The target is the peptidyl-prolyl cis-trans isomerase cyp18, a bacterial cyclophilin: MSTVELNTSAGRIVLELNDAEAPKTVENFLAYVRSGHYDGTIFHRVISDFMIQGGGFTPDMQQKSTLAPIQNEADNGLRNDNYTVAMARTNDPHSATAQFFINVKDNAFLNHTSKTPNGWGYAVFGRVTEGQDVVDAIKGVKTGSSRGHQDVPVQPVVIESAKILG

The starting design is an 83-residue minibinder: MKKYTKEEKEELFKEIFEALEEFRKLYREKYGKDIPIEEMYELAYLKFRLSYPDADELFKEYLKNLPKPLRKEILRELFGIDE

This is the structural model for those sequences.
């Protein structure tokens, strides 16, 4: 079971990853962590009664380049419960790359129900084991619009570093 | 802000419609009754926001295709807009 530390401007978050249930997703996430991809990215979308999303943009809202998309593993039986970590994607179920979100509510409507575009859901691959209070602080920050994006923290919440702990 | 072609908007509106129908179906299967209309639209809107950074304007444009009483209700509930 892999563990990742996110040192953010709002505090420290520790993620425990579901290596067995989401092997492709975890390997993809760890590849981004190892390469330093997440260092200097932000939580660029924050919706206080839904989720916080990050890992794709720098503070000036420039999107970073990514590796190839991965297969959606949302049919693994893991649920989008509060404090779980899942992959963001486009409407194509198999389009996730680097961006992830942390659920800040039980979001059962994101769970896998069928192998159709609207039923695929979002692949949970971990949970917050330390820093749930940090996540709660992030979900409550003031947001506004920036460069055509909505729900952007007015004061950037920066992932200063991401490290594999074991 | 991205400018969408007519064809692109039609595909996006189809995504919204299909999400609404899926939530209606799943709710009925679980509870044996219709999902409250405002909840159905809220869930579809939140899901659409995950995929699209300009979701508010696209979703509002979708709502223009609804009967006026329903459009007024959903705009008020989701966006605080009195039409």
């Amino acid at each position: 079971m892999s563990t990742v530390e996110l040192n953010t401007s709002a505090g420290r978050i520790v993620l425990e990853l579901n290596d067995a249930e989401a092997p492709k997703t975890v390997e993809n996430f760890l590849a981004y962590v190892r390469s330093g991809h997440y260092d200097g990215t932000i939580f660029h979308r924050v919706i206080s009664d839904f989720m916080i999303q990050g890992g794709g943009f720098t503070p000036d809202m420039q999107q970073k380049s990514t590796l190839a998309p991965i297969q959606n593993e949302a049919d693994n039986g893991l649920r989008n419960d509060n404090y779980t970590v899942a992959m963001a994607r486009t409407n194509d179920p198999h389009s996730a790359t680097a961006q992830f979100f942390i659920n800040v509510k039980d979001n059962a409507f994101l769970n896998h129900t069928s192998k159709t575009p609207n039923g695929w859901g979002y692949a949970v691959f971990g949970r917050v084991t330390e820093g749930q209070d940090v996540v709660d602080a992030i979900k409550g920050v003031k947001t506004g619009s920036s460069r055509g994006h909505q729900d952007v923290p007015v004061q950037p919440v920066v992932i200063e570093s991401a490290k594999i702990l074991g | 802000m991205k400018k969408y072609t007519k064809e692109e908007k039609e595909e996006l509106f189809k995504e919204i419609f299909e999400a609404l129908e899926e939530f209606r179906k799943l709710y009925r299967e679980k509870y044996g009754k219709d999902i409250p209309i405002e909840e159905m639209y809220e869930l579809a809107y939140l899901k659409f926001r995950l995929s699209y950074p300009d979701a508010d304007e696209l979703f509002k444009e979708y709502l223009k295709n609804l009967p006026k009483p329903l459009r007024k209700e959903i705009l008020r509930e989701l966006f605080g807009i009195d039409e």

The target's site combines hydrophobic residues in strands (I47, F50, M51, F101) and a helix (F109, L110) with loop residues such as N91, N118, Y122 and D151. The binder meets it mainly with helices 1 and 2. Each design is compared with its parent sequence, the best one so far. All structures and binding effects here are computed and would need testing in the laboratory.

## Design 1

Problem: Is predicted binding preserved with L to A at position 46 and K to R at position 47?

Solution: No, it's reduced. In the parent's helix 2, L46 rests against target F50 and F109, while K47 contacts target F109 and Y122 and hydrogen-bonds to the N118 backbone. The variant cannot be placed reliably, and the two mutations' effects cannot be separated.

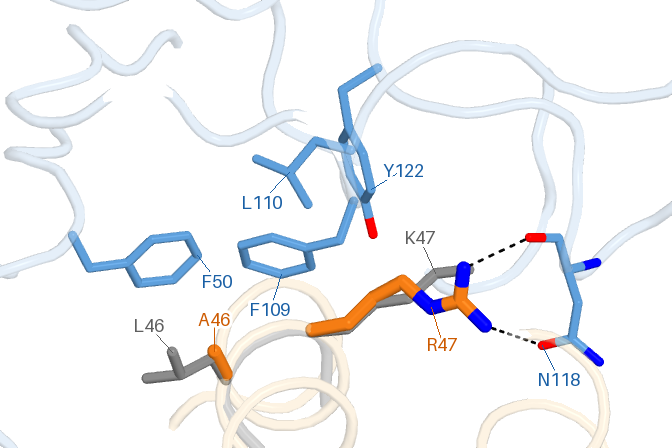
Positions 46 (L to A) and 47 (K to R) near target F50, F109 and N118, with old side chains gray, new ones orange and target residues blue. The close-ups each come from a single predicted structure, whose polar contacts are dashed; the text goes by what most predictions agree on, which may be fewer bonds.

## Design 2

Problem: How does E to K at position 18 affect recognition of the target?

Solution: Predicted recognition looks essentially the same, so the parent sequence stays. Either side chain on helix 1 only grazes target N118, which may explain why reversing the charge matters little. Elsewhere, binder S51 gains a hydrogen bond to target Y122, and binder E15 loses one to target N91.

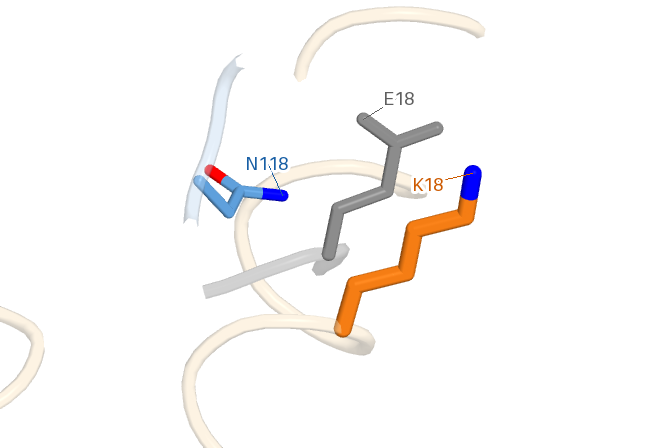
E to K at position 18, beside target N118.

## Design 3

Problem: Are L to I at position 46 and P to L at position 53 predicted to strengthen or weaken binding?

Solution: They are predicted to weaken it greatly. The parent's L46 contacts target F50 and F109, and its loop residue P53 lies against target H149. Altered branching or a looser loop could be responsible, but there is no dependable model of the complex to check.

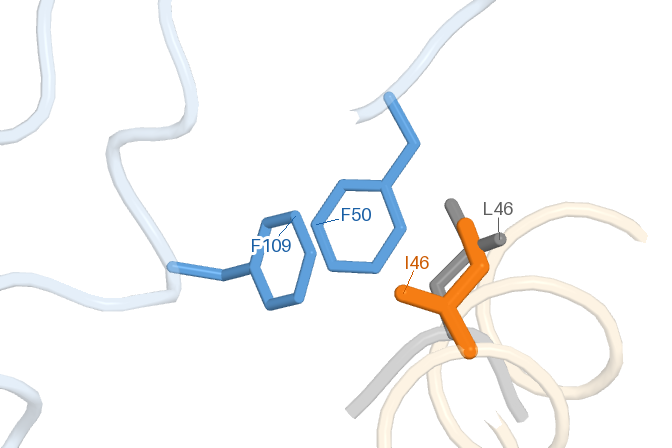
L to I at position 46, beside target F50 and F109.

## Design 4

Problem: Do A to L at position 19 and P to E at position 53 make a better binder?

Solution: No, it's predicted to be far poorer. In the parent, A19 scarcely reaches target N118, while P53 meets target H149. Glutamate replaces a rigid ring with a flexible, charged chain, though the variant's placement is too uncertain to reveal the consequences.

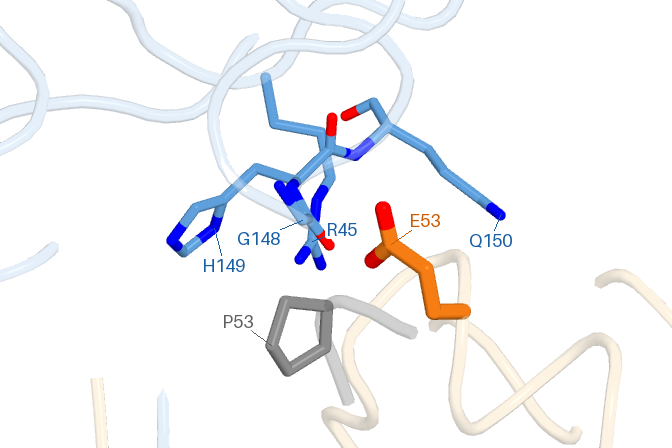
P to E at position 53, overlaid on the parent's pose near target R45, H149 and Q150.

## Design 5

Problem: Is predicted binding preserved with L to F at position 46 and D to E at position 56?

Solution: No, it falls. Both mutations enlarge contacting side chains: L46 adjoins target F50 and F109, and D56, in helix 3, adjoins target Q150. Crowding is possible, but no trustworthy bound arrangement emerges.

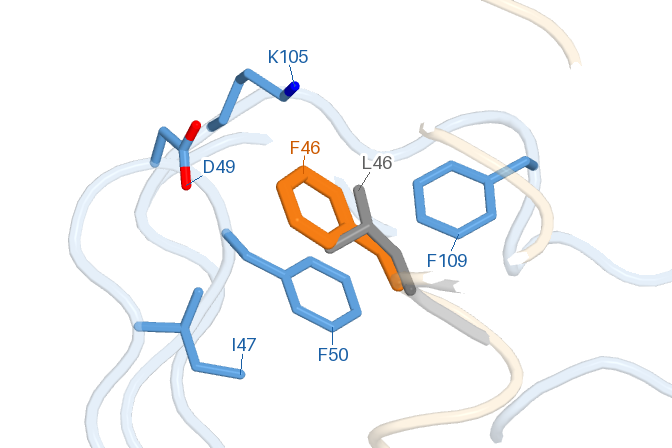
L to F at position 46, among target I47, D49, F50 and F109.

## Design 6

Problem: What do E to L at position 18 and A to L at position 19 do to recognition?

Solution: Modelled recognition hardly changes, and neither mutation is kept. L18 still only brushes target N118, whereas L19 now settles against it. Binder D56 gains a backbone hydrogen bond to target Q150, and binder E22 loses its bond to target T113. Since L19 is tolerated here, suspicion in design 4 shifts toward position 53.

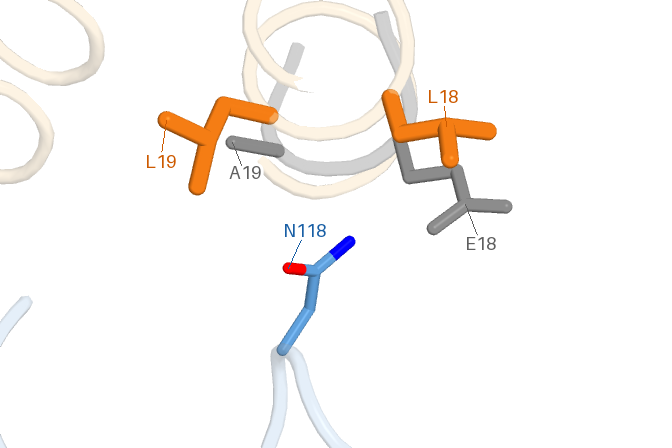
E to L at position 18 and A to L at position 19, beside target N118.

## Design 7

Problem: Is R to K at position 49 predicted to strengthen or weaken binding?

Solution: It is predicted to strengthen it, and this becomes the parent sequence. Like arginine, lysine forms a salt bridge with target D151, contacts I47 and keeps a backbone hydrogen bond to R45. Neighbouring binder L50 now reaches target F101. The smaller cation may let helix 2 seat better, although its own unchanged contacts don't explain the gain.

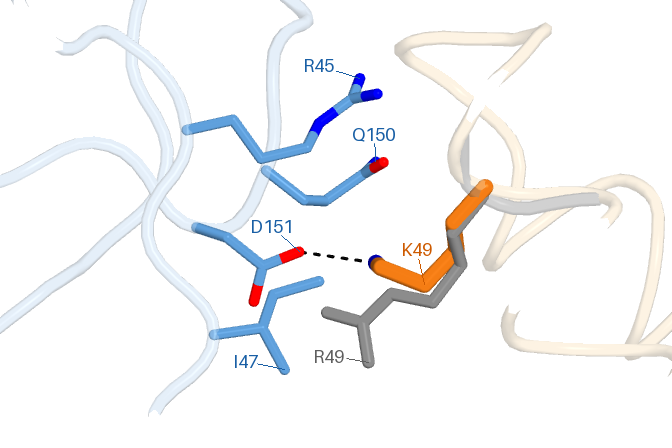
R to K at position 49, with target R45, I47 and D151.

## Design 8

Problem: Is the version with E to Y at position 18 and P to E at position 53 better than its parent?

Solution: No, it's expected to bind much more poorly, and it has no reliable docked position. The parent's E18 hardly touches target N118 and has tolerated other replacements. Losing P53, with its stiffness and contact to target H149, is the likelier cause, though it is not tested alone.

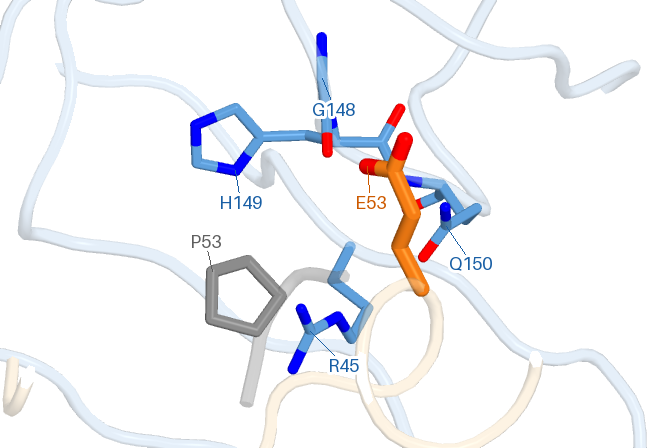
P to E at position 53, superimposed on the parent's pose beside target G148, H149 and Q150.

## Design 9

Problem: Is predicted binding preserved with E to P at position 15 and K to S at position 47?

Solution: No, it's reduced. P15 loses glutamate's hydrogen bond to target N91 and may strain helix 1. The short S47 gives up lysine's packing against target F109 and its bond to the N118 backbone. New contacts from binder E18 and A19 to target N118, and from binder L20 to target F109, apparently don't compensate.

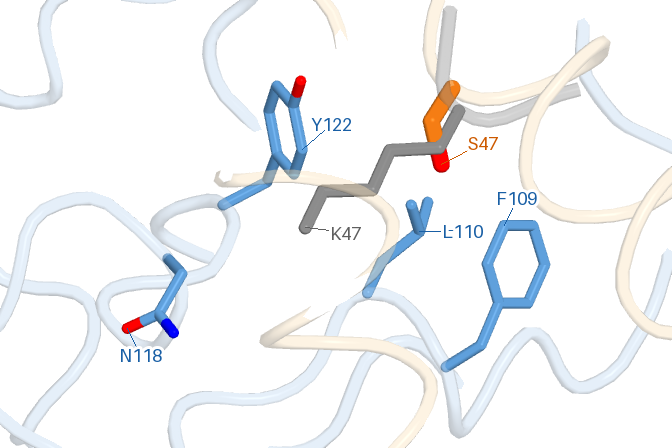
K to S at position 47, near target F109, L110, N118 and Y122.

## Design 10

Problem: How does L to F at position 46, on its own, affect recognition?

Solution: Predicted recognition suffers. Phenylalanine keeps leucine's contacts with target F50 and F109 and adds I47 and D49. Touching more need not mean fitting better: the ring may be too bulky, or sit poorly beside the charged aspartate.

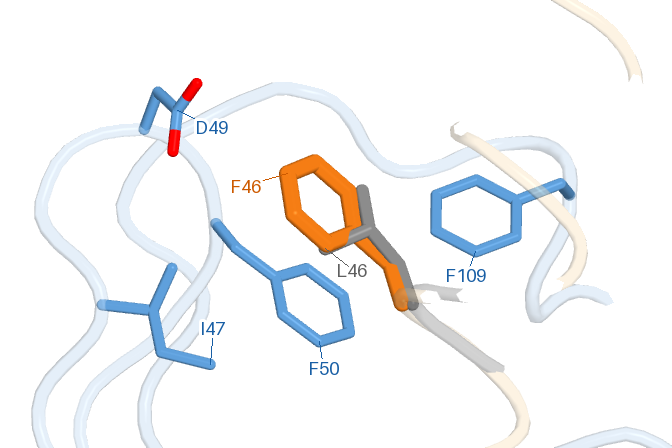
L to F at position 46, with target I47, D49, F50 and F109.

## Design 11

Problem: Are E to D at position 15 and L to Y at position 43 predicted to strengthen or weaken binding?

Solution: Neither; predicted binding stays about the same, and the parent sequence remains. D15 retains the hydrogen bond to target N91, and Y43 lies against target F109 as leucine does. Binder S51 adds packing with target N91. Each replacement seems to fill its predecessor's main role.

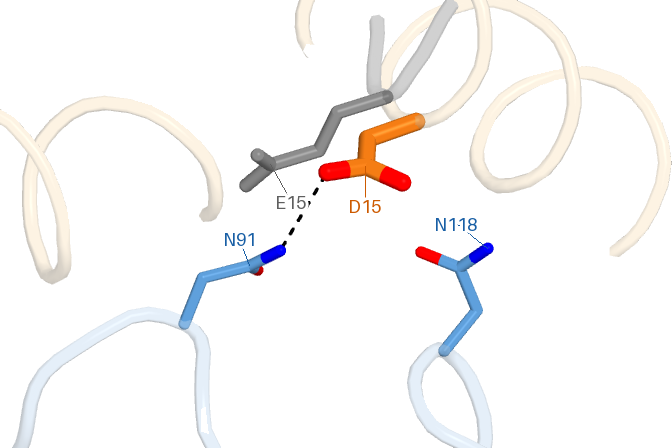
E to D at position 15, near target N91 and N118.

## Design 12

Problem: Do F to I at position 23 and Y to H at position 45 make a better binder?

Solution: Yes, it's predicted to be far better, and both mutations join K49 in the parent sequence. I23 contacts target F109 as phenylalanine does, while neither residue at binder position 45 touches the target consistently.

The contact changes lie elsewhere. Binder L26 now meets target F109, binder K47 hydrogen-bonds to that residue's backbone, and binder L46 reaches target I47. Binder K49 and D56 lose their packing against target I47 and Q150, respectively. Smaller side chains may let the helices resettle around F109, but neither mutation can be credited alone.

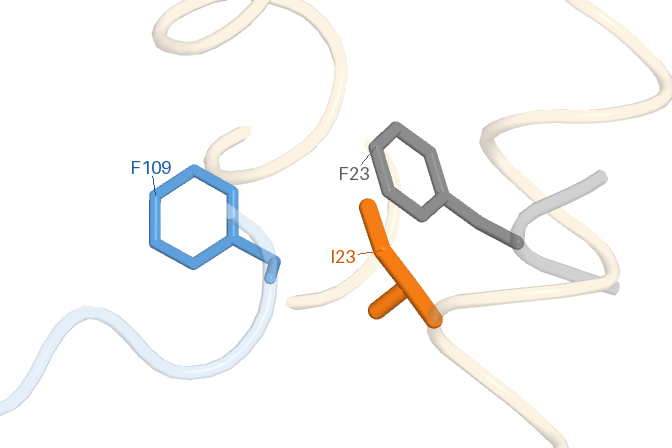
F to I at position 23, beside target F109.

## Design 13

Problem: Is predicted binding preserved with K to Y at position 47?

Solution: No, it drops sharply. The parent's lysine lies along target F109 and L110 and hydrogen-bonds to the F109 and N118 backbones. A broad, neutral ring probably cannot do both jobs, though the variant yields no credible complex to inspect.

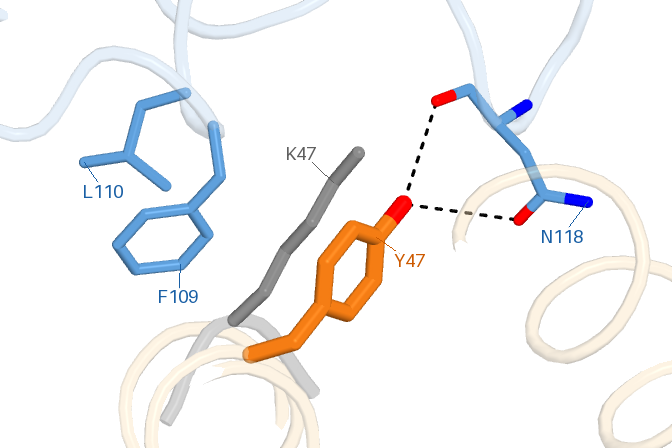
K to Y at position 47, near target F109, L110 and N118.

## Design 14

Problem: What is the effect of S to Y at position 51 on recognition?

Solution: Computed recognition suffers badly. Binder S51 hydrogen-bonds to target Y122 and the backbones of R89, T90 and N91. Tyrosine leans against T90, N91 and Y122 without those bonds, suggesting that it is too large for this polar niche. Despite some new contacts elsewhere, binder I23 and L26 also lose hold of target F109.

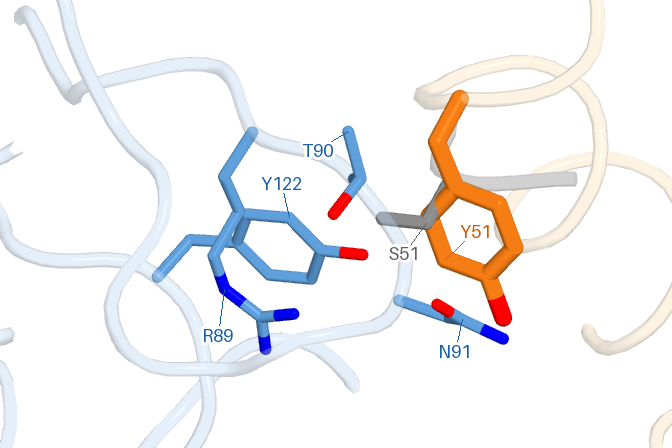
S to Y at position 51, among target R89, T90, N91 and Y122.

## Design 15

Problem: Is K to R at position 47, alone, predicted to strengthen or weaken binding?

Solution: It is predicted to weaken it greatly. Arginine keeps the charge, contacts target F109 and L110 and bonds to N118, but loses the F109 backbone bond. Binder I23 and L26 also part from target F109, and binder S51 loses its bond to target R89. The wider head group may displace the binder.

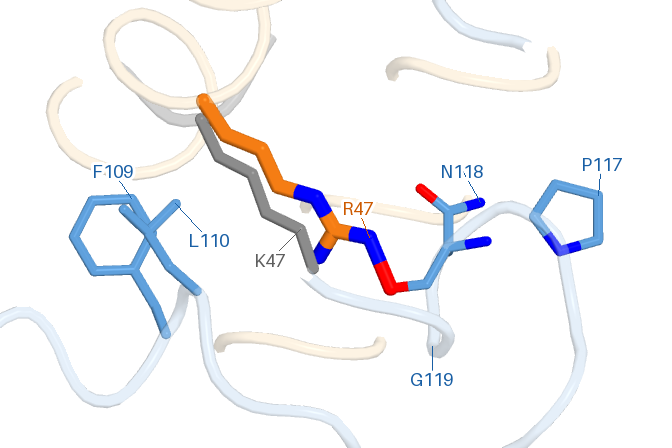
K to R at position 47, with target F109, L110, P117 and N118.

## What the target wants

The best design overall carries I23, H45 and K49, and is predicted to bind far better than the start, with a confidently modelled interface: MKKYTKEEKEELFKEIFEALEEIRKLYREKYGKDIPIEEMYELAHLKFKLSYPDADELFKEYLKNLPKPLRKEILRELFGIDE

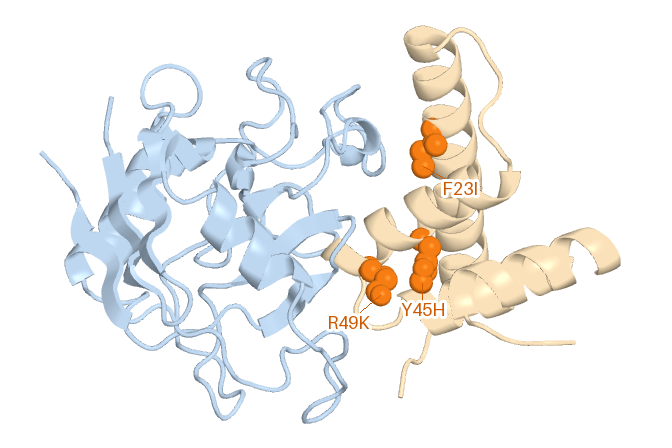
The whole complex, with the target pale blue, the binder pale orange and side chains that differ from the start as orange spheres.

The predictions favor aliphatic side chains around target F109, supplied by binder I23, L26, L43 and L46, with binder L50 covering target F50, M51, L110 and Y122. The support for binder I23 and H45 applies only to the pair. Helix 2 also carries the polar anchors: lysine at 47 for the target's F109 and N118 backbones, lysine rather than arginine at 49 opposite target D151, and a small serine at 51 for the target loop from R89 to N91.

Binder position 18 appears tolerant. The predictions argue against aromatic rings at binder positions 46, 47 and 51, against arginine at 47 and, less directly, against replacing P53. At the centre of this site, they favor a close match of shape over extra bulk, even when charge or hydrophobicity is conserved.